Engineer: The surface our binder covers is mostly loops, mixing hydrophobic side chains, exposed backbone and a few charges. It belongs to an RlpA-like double-psi beta-barrel domain-containing protein from Tilletia.

Target: MQLFTLASLILAFAAATTSARDTSNPACDRPDGSVSTKTRQTSQPVVYIPPGSGACEFEYTNEDLGVCVSPGYVHSGYANHCGAKVQVSYGGQTVQVKVVDVCGAASDCDDLFLTEKAFKQLGGSTAKGRLDGPVTWNFVN

Starting minibinder, 74 residues: MLVNPRIKSIELGPETPGGREAIVYDEDGNELYKLVFWRDPAGELAYRIAEFPSDDFDLLRAAVAIVEELIRSQ

Co-folded model of the target and the binder:
Amino acid sequence: MQLFTLASLILAFAAATTSARDTSNPACDRPDGSVSTKTRQTSQPVVYIPPGSGACEFEYTNEDLGVCVSPGYVHSGYANHCGAKVQVSYGGQTVQVKVVDVCGAASDCDDLFLTEKAFKQLGGSTAKGRLDGPVTWNFVN
Amino acid sequence: MLVNPRIKSIELGPETPGGREAIVYDEDGNELYKLVFWRDPAGELAYRIAEFPSDDFDLLRAAVAIVEELIRSQ
């Protein structure tokens, strides 16, 4: 068992000031497990993800059209949104993808990462590795 | 330098093409999270969760921040 030895008196993080969520289960879906089809906008740069598998138990490659979403849409205590269809728009281009994995910070329901194919269809450059502006997206059906 | 009283230790795996595994343990030695980190082409860290997430998302965010600091310190 490894220990960090320093007498860490001074805070590592600020006191929590949560406004919209004060439950022990800060889900991104509604209490009944459904999701809103409203248009969302990312707050962080959209990057592409390497091939793999994860919490949704799909194996996906650079040739699949997939999206990785916040843990708040995929959790064991609620309706599982793995495989859900998502429409993503950027720069006048639109791509339809499915939820294949769980990525990113848990509290940011509006952020997503894309498989390489989806990222490129939206005009992303793998040399740059990110989209330089907000991406809009929504669940479909 | 970052610390959290619920997080006792972190076990970092080797670099692989699929990323770098990080296992986060609590004060009793129980696994809290298994995460996989990778760098995008710009060099920024990203992560995914290897299993379904727990309901304690504030703790998850703290764990991610600590692991990122450890990775960047190497």
């Amino acid at each position: 068992m490894q220990l960090f030895t320093l007498a860490s008196l001074i805070l590592a993080f600020a006191a929590a000031t949560t406004s919209a969520r004060d439950t022990s289960n800060p889900a991104c879906d509604r209490p009944d497990g459904s999701v809103s089809t409203k248009t969302r906008q990312t707050s962080q740069p959209v990057v592409y993800i390497p091939p793999g598998s994860g919490a949704c138990e799909f194996e996906y490659t650079n040739e699949d059209l997939g999206v990785c979403v916040s843990p708040g849409y995929v959790h064991s205590g609620y309706a599982n949104h793995c495989g859900a269809k998502v429409q993503v728009s950027y720069g006048g281009q639109t791509v339809q993808v499915k939820v294949v994995d769980v990525c990113g910070a848990a509290s940011d329901c509006d952020d997503l990462f894309l498989t390489e194919k989806a990222f490129k269809q939206l005009g992303g450059s793998t040399a740059k590795g990110r989209l330089d502006g907000p991406v809009t997206w929504n669940f479909v059906n | 330098m970052l610390v959290n009283p619920r997080i006792k230790s972190i076990e970092l795996g080797p670099e692989t093409p699929g990323g770098r595994e990080a296992i986060v343990y609590d004060e009793d030695g129980n696994e809290l999270y298994k995460l996989v980190f990778w760098r995008d082409p710009a060099g920024e860290l990203a992560y995914r969760i290897a299993e379904f997430p727990s309901d304690d998302f504030d703790l998850l965010r703290a764990a991610v921040a600590i692991v990122e600091e450890l990775i960047r310190s190497q």

Analyst: Everything we say about binding, structures and outcomes alike, comes from computational prediction rather than measurement.

Engineer: Each mutant alters the working design, our best binder so far. What does A46H do? That strand 4 alanine rests against target F113.

Analyst: It comes out far ahead in the prediction and is kept. Histidine retains F113 and also reaches target V47, probably filling space that alanine leaves empty.

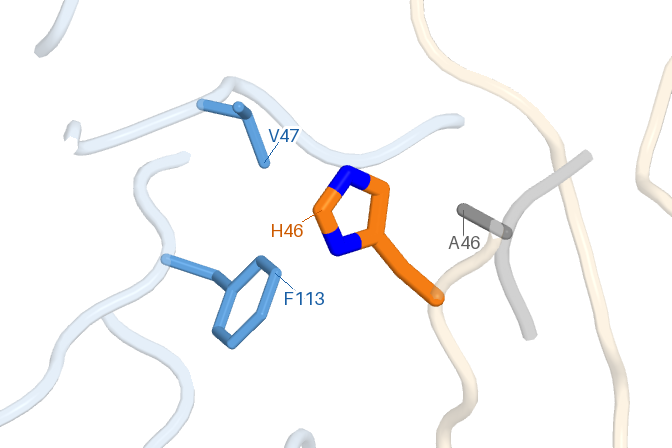
A46H beside target V47 and F113, with the old side chain gray, the new one orange and target residues blue. The close-ups each come from a single predicted structure, whose polar contacts are dashed; a bond that most other predictions lack is treated as absent in the text.

Engineer: And K8H, on strand 1, where lysine has no consistent target contact?

Analyst: It is predicted to be neutral, so lysine stays. Histidine finds no lasting partner either.

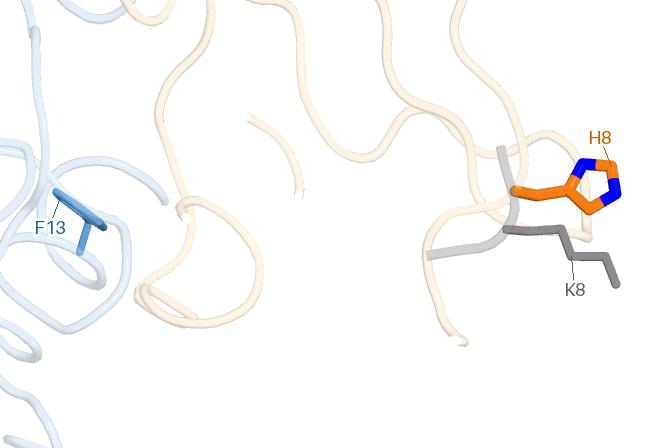
K8H with target F13.

Engineer: E51P replaces a loop glutamate that only grazes target A55.

Analyst: Predicted affinity hardly moves, and glutamate stays. Proline grazes the same residue. The binder shifts, and its R48 trades salt bridging to target D101 for other contacts, while its D40 loses a salt bridge to target R130. The gains and losses may cancel.

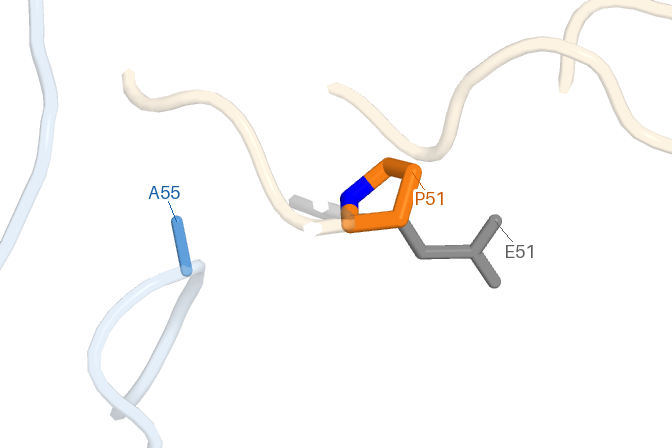
E51P beside target A55.

Engineer: What about W38E? This strand 3 tryptophan lies against target I49, P50 and F113.

Analyst: The mutant falls far behind in the prediction, with no reliable placement on the target. A short, charged side chain is probably a poor cover for that hydrophobic patch.

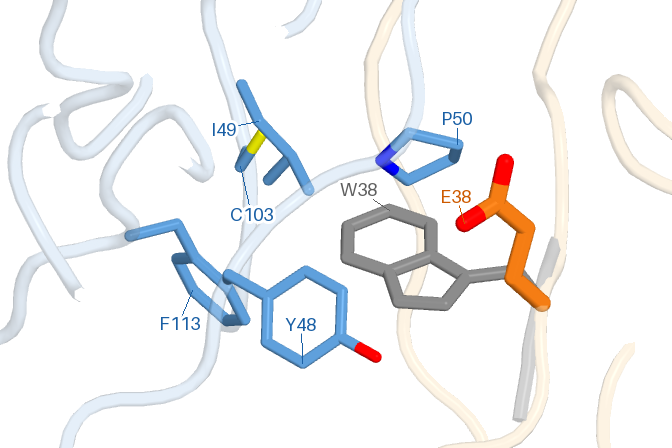
W38E laid onto the earlier design's pose, near target I49, P50 and F113.

Engineer: On the same strand, binder D40 touches target V47 and pairs with R130. How does D40N fare?

Analyst: The modelled interaction gets weaker. Asparagine keeps the V47 contact but loses the salt bridge. That suggests the charge helps, although E51P loses the same bridge without a net cost.

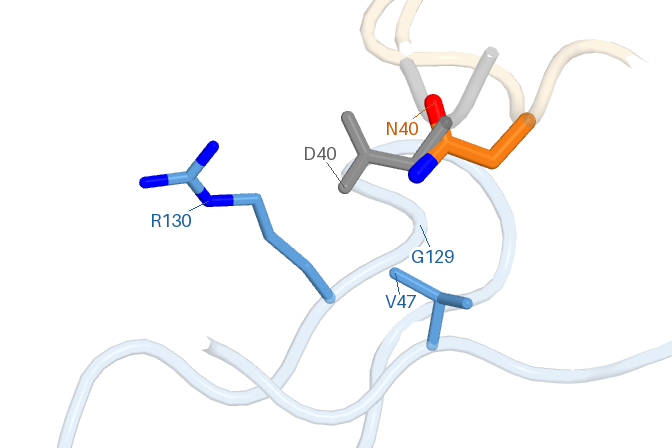
D40N with target V47, G129 and R130.

Engineer: And D40F, putting a ring in place of that aspartate?

Analyst: Predicted affinity falls, so aspartate stays. Phenylalanine lies against target Y48, I49 and P50 instead, which apparently cannot make up for aspartate's contacts.

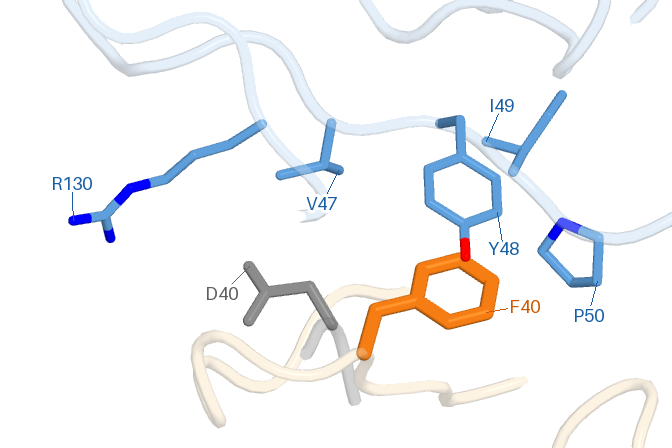
D40F among target V47, Y48, I49, P50 and R130.

Engineer: Binder R48, on strand 4, forms a salt bridge with target D101, hydrogen-bonds to the S53 backbone and touches C103. What happens with R48D?

Analyst: It is predicted to be strongly deleterious, and no dependable bound arrangement emerges. Aspartate probably lacks the reach for those contacts and may be repelled by D101.

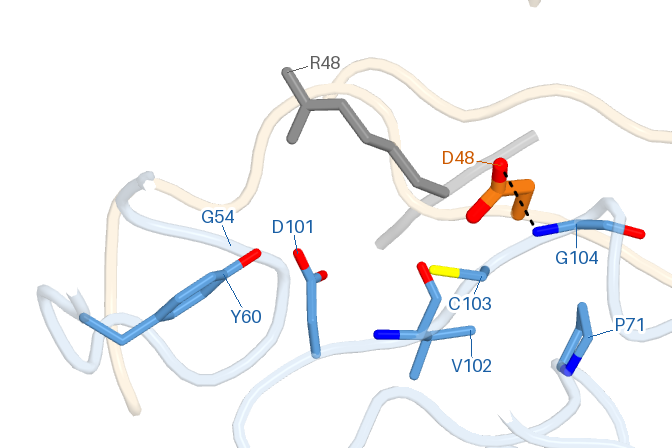
R48D near target Y60, D101 and C103.

Engineer: And R48K, at the same arginine?

Analyst: Predicted affinity rises, and lysine joins the working design. It keeps target C103 and hydrogen-bonds to target Y60 and the P50 backbone. The D101 bridge is gone, so the benefit may come from a compact positive tip fitting this polar site.

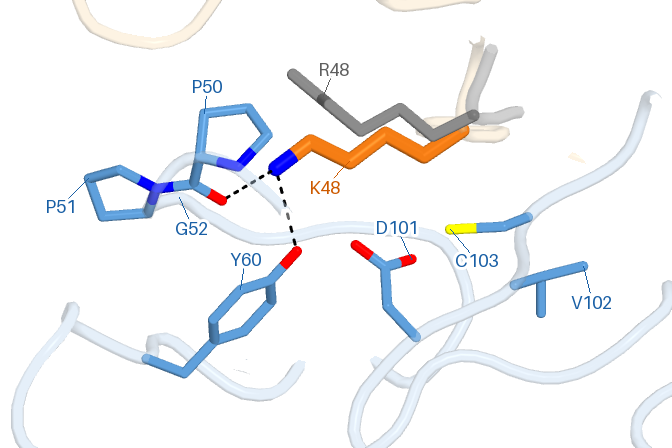
R48K with target P50, Y60, D101 and C103.

Engineer: How about L45E+F57L? Binder L45, on strand 4, has no regular partner, while F57, on the helix, touches target P71.

Analyst: The pair comes out behind in the prediction and is dropped. Glutamate makes no stable contact, and leucine meets target A106 instead of P71. Losing the ring against proline could be the cost, but neither replacement is tested alone.

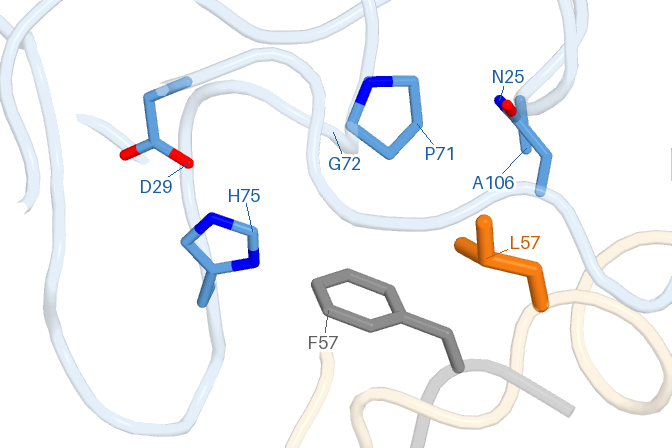
F57L near target P71, G72, H75 and A106.

Engineer: K48P replaces the lysine contacting target P50, Y60 and C103.

Analyst: The modelled interaction gets much weaker, with no trustworthy placement. Proline cannot supply lysine's hydrogen bonds and may also distort the strand.

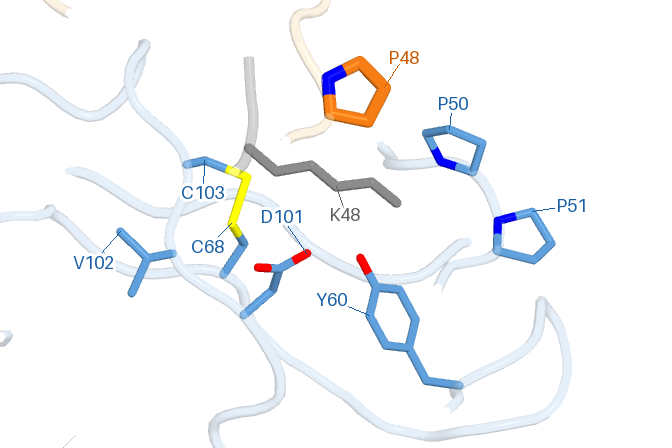
K48P with target P50, Y60 and C103.

Engineer: What of H46D, where histidine sits against target V47 and F113?

Analyst: Predicted affinity falls sharply. Aspartate keeps only F113. The binder also loses D40's salt bridge and hydrogen bonds from W38 and A50 to the target backbone. Like alanine, aspartate seems too short to span the patch, and its charge probably suits it poorly.

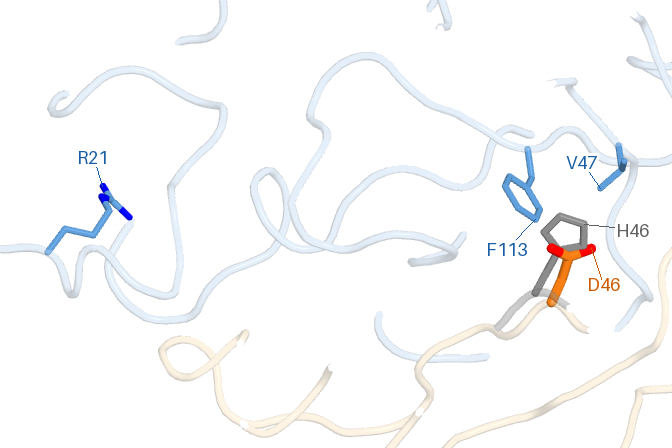
H46D beside target V47 and F113.

Engineer: Consider A42Q+I49F. Binder A42, in a loop, brushes target R130. Binder I49, on strand 4, touches target P71 and V102 and pairs backbones with A55 and V102.

Analyst: Together they are predicted to be neutral, and neither is kept. Glutamine meets target R130 and bonds to the K128 backbone, while phenylalanine adds target C103. Losses may offset this: binder A50 and F52 let go of target A55 and P71, respectively.

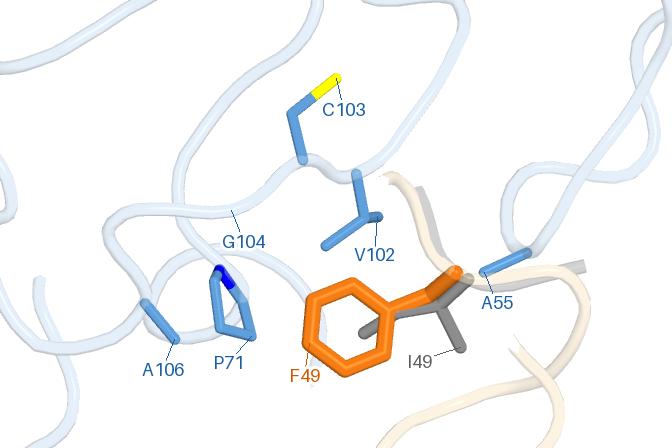
I49F among target A55, P71, V102 and C103.

Engineer: And P41G+I66M? The loop proline rests on target A127, K128 and G129, and the helix isoleucine just reaches target A12.

Analyst: This mutant is predicted to be deleterious. Glycine makes a backbone hydrogen bond with target K128 and methionine meets target L11, but those same A50 and F52 contacts disappear. A looser loop might be responsible, though the two effects cannot be separated.

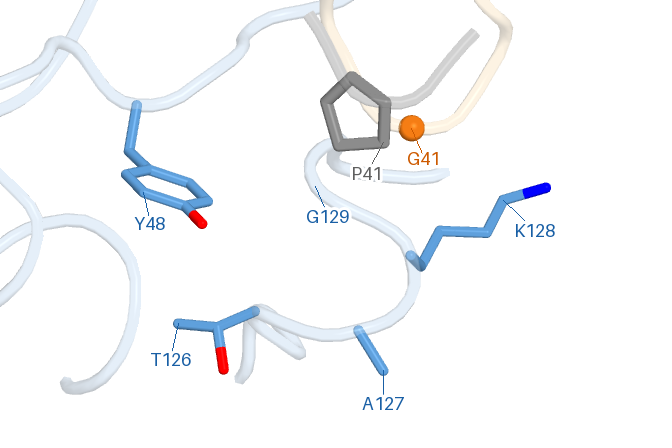
P41G beside target A127, K128 and G129.

Engineer: What does P41Y alone do against that stretch?

Analyst: It comes out behind in the prediction, so proline stays. Tyrosine touches only target A127. Proline's compact, rigid ring probably fits this loop more closely.

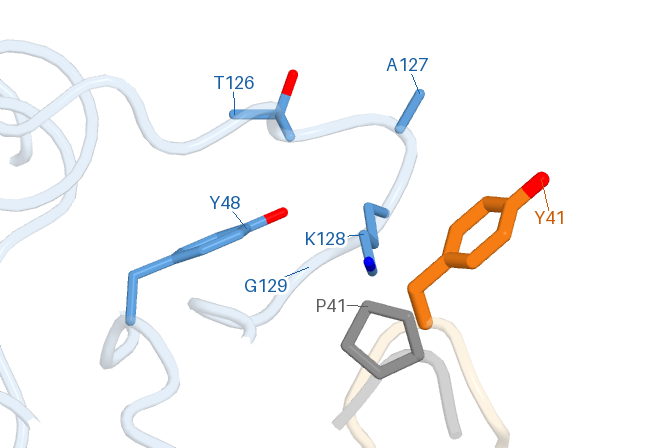
P41Y beside target A127, K128 and G129.

Engineer: Binder Y47, on strand 4, lies against target G104, pairs backbones with it and hydrogen-bonds to the A105 backbone. What about Y47V?

Analyst: The modelled interaction gets stronger, and valine is carried forward. It keeps the G104 contacts but not the A105 bond. As the binder shifts, its K48, F52 and F57 gain packing on target P50, V102 and P26, respectively, while its I49 loses target A55 and P71. Valine's preference for strands may help, as may the new seating.

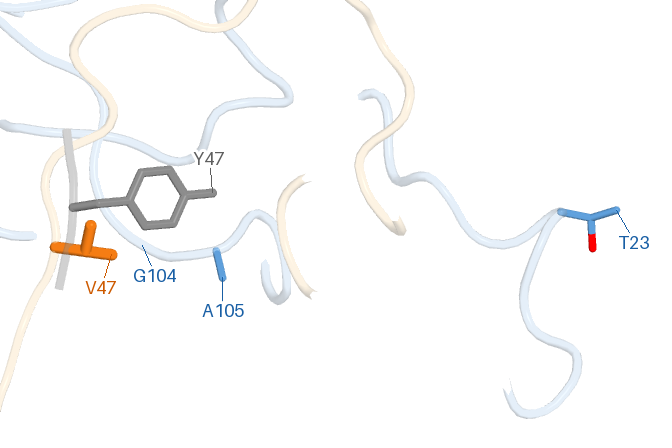
Y47V with target T23, G104 and A105.

Engineer: And W38F+F52Q? Tryptophan covers target I49, P50 and F113 and bonds to the Y48 backbone. The loop phenylalanine touches target P71, V74 and V102.

Analyst: Predicted affinity rises, and both are kept. Binder F38 retains target I49 and P50, while Q52 moves to target H75 and S76. Binder P53 now touches H75 and pairs backbones with S76. Binder I49 regains its bond to target A55, although K48 loses target C103. The extra backbone pairing may explain the gain, but neither replacement can take the credit alone.

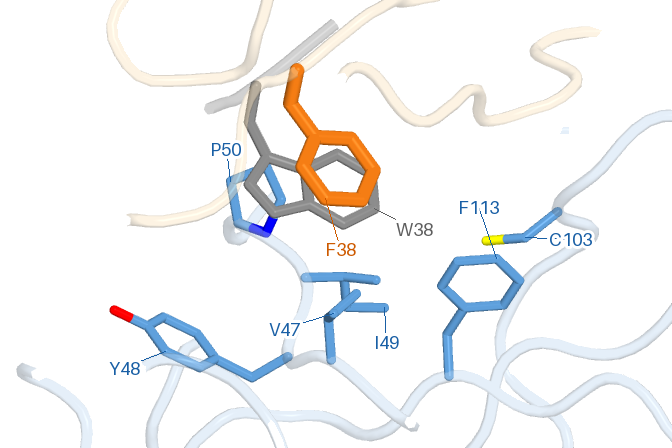
W38F near target Y48, I49, P50 and F113.

Engineer: Which design is best overall?

Analyst: The one carrying W38F+A46H+Y47V+R48K+F52Q, which comes out far ahead of the start in the prediction, with a confidently modelled interface.

Final design: MLVNPRIKSIELGPETPGGREAIVYDEDGNELYKLVFFRDPAGELHVKIAEQPSDDFDLLRAAVAIVEELIRSQ

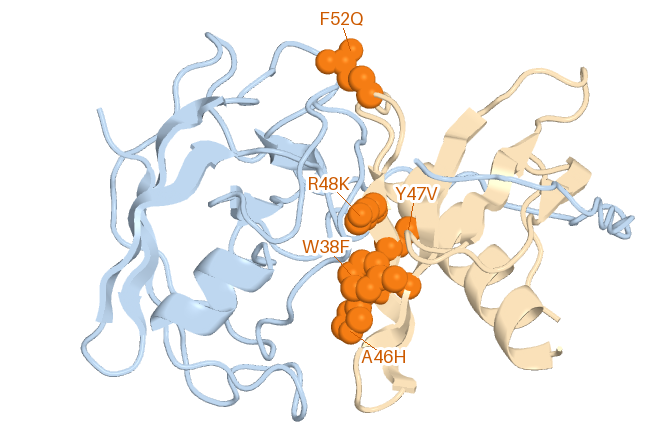
The final complex, with the target pale blue, the binder pale orange and side chains that differ from the start as orange spheres.

Engineer: So what does this target want from a binder?

Analyst: The predictions favor a strand and adjoining loop that hydrogen-bond to exposed target backbone, with binder positions 47, 49, 50 and 53 engaging target G104, V102, A55 and S76. Along that strand they prefer histidine at 46 to span target V47 and F113, valine over tyrosine at 47, and lysine at 48 to reach target Y60 and the P50 backbone.

Around it, they favor an aromatic ring at binder position 38, proline at 41 and aspartate at 40, although its salt bridge is absent from the final model. Glutamine at 52 and phenylalanine at 57 have support only from paired replacements. The predictions argue most strongly against acidic side chains at 38, 46 or 48 and proline at 48, and also disfavor asparagine or phenylalanine at 40 and tyrosine at 41.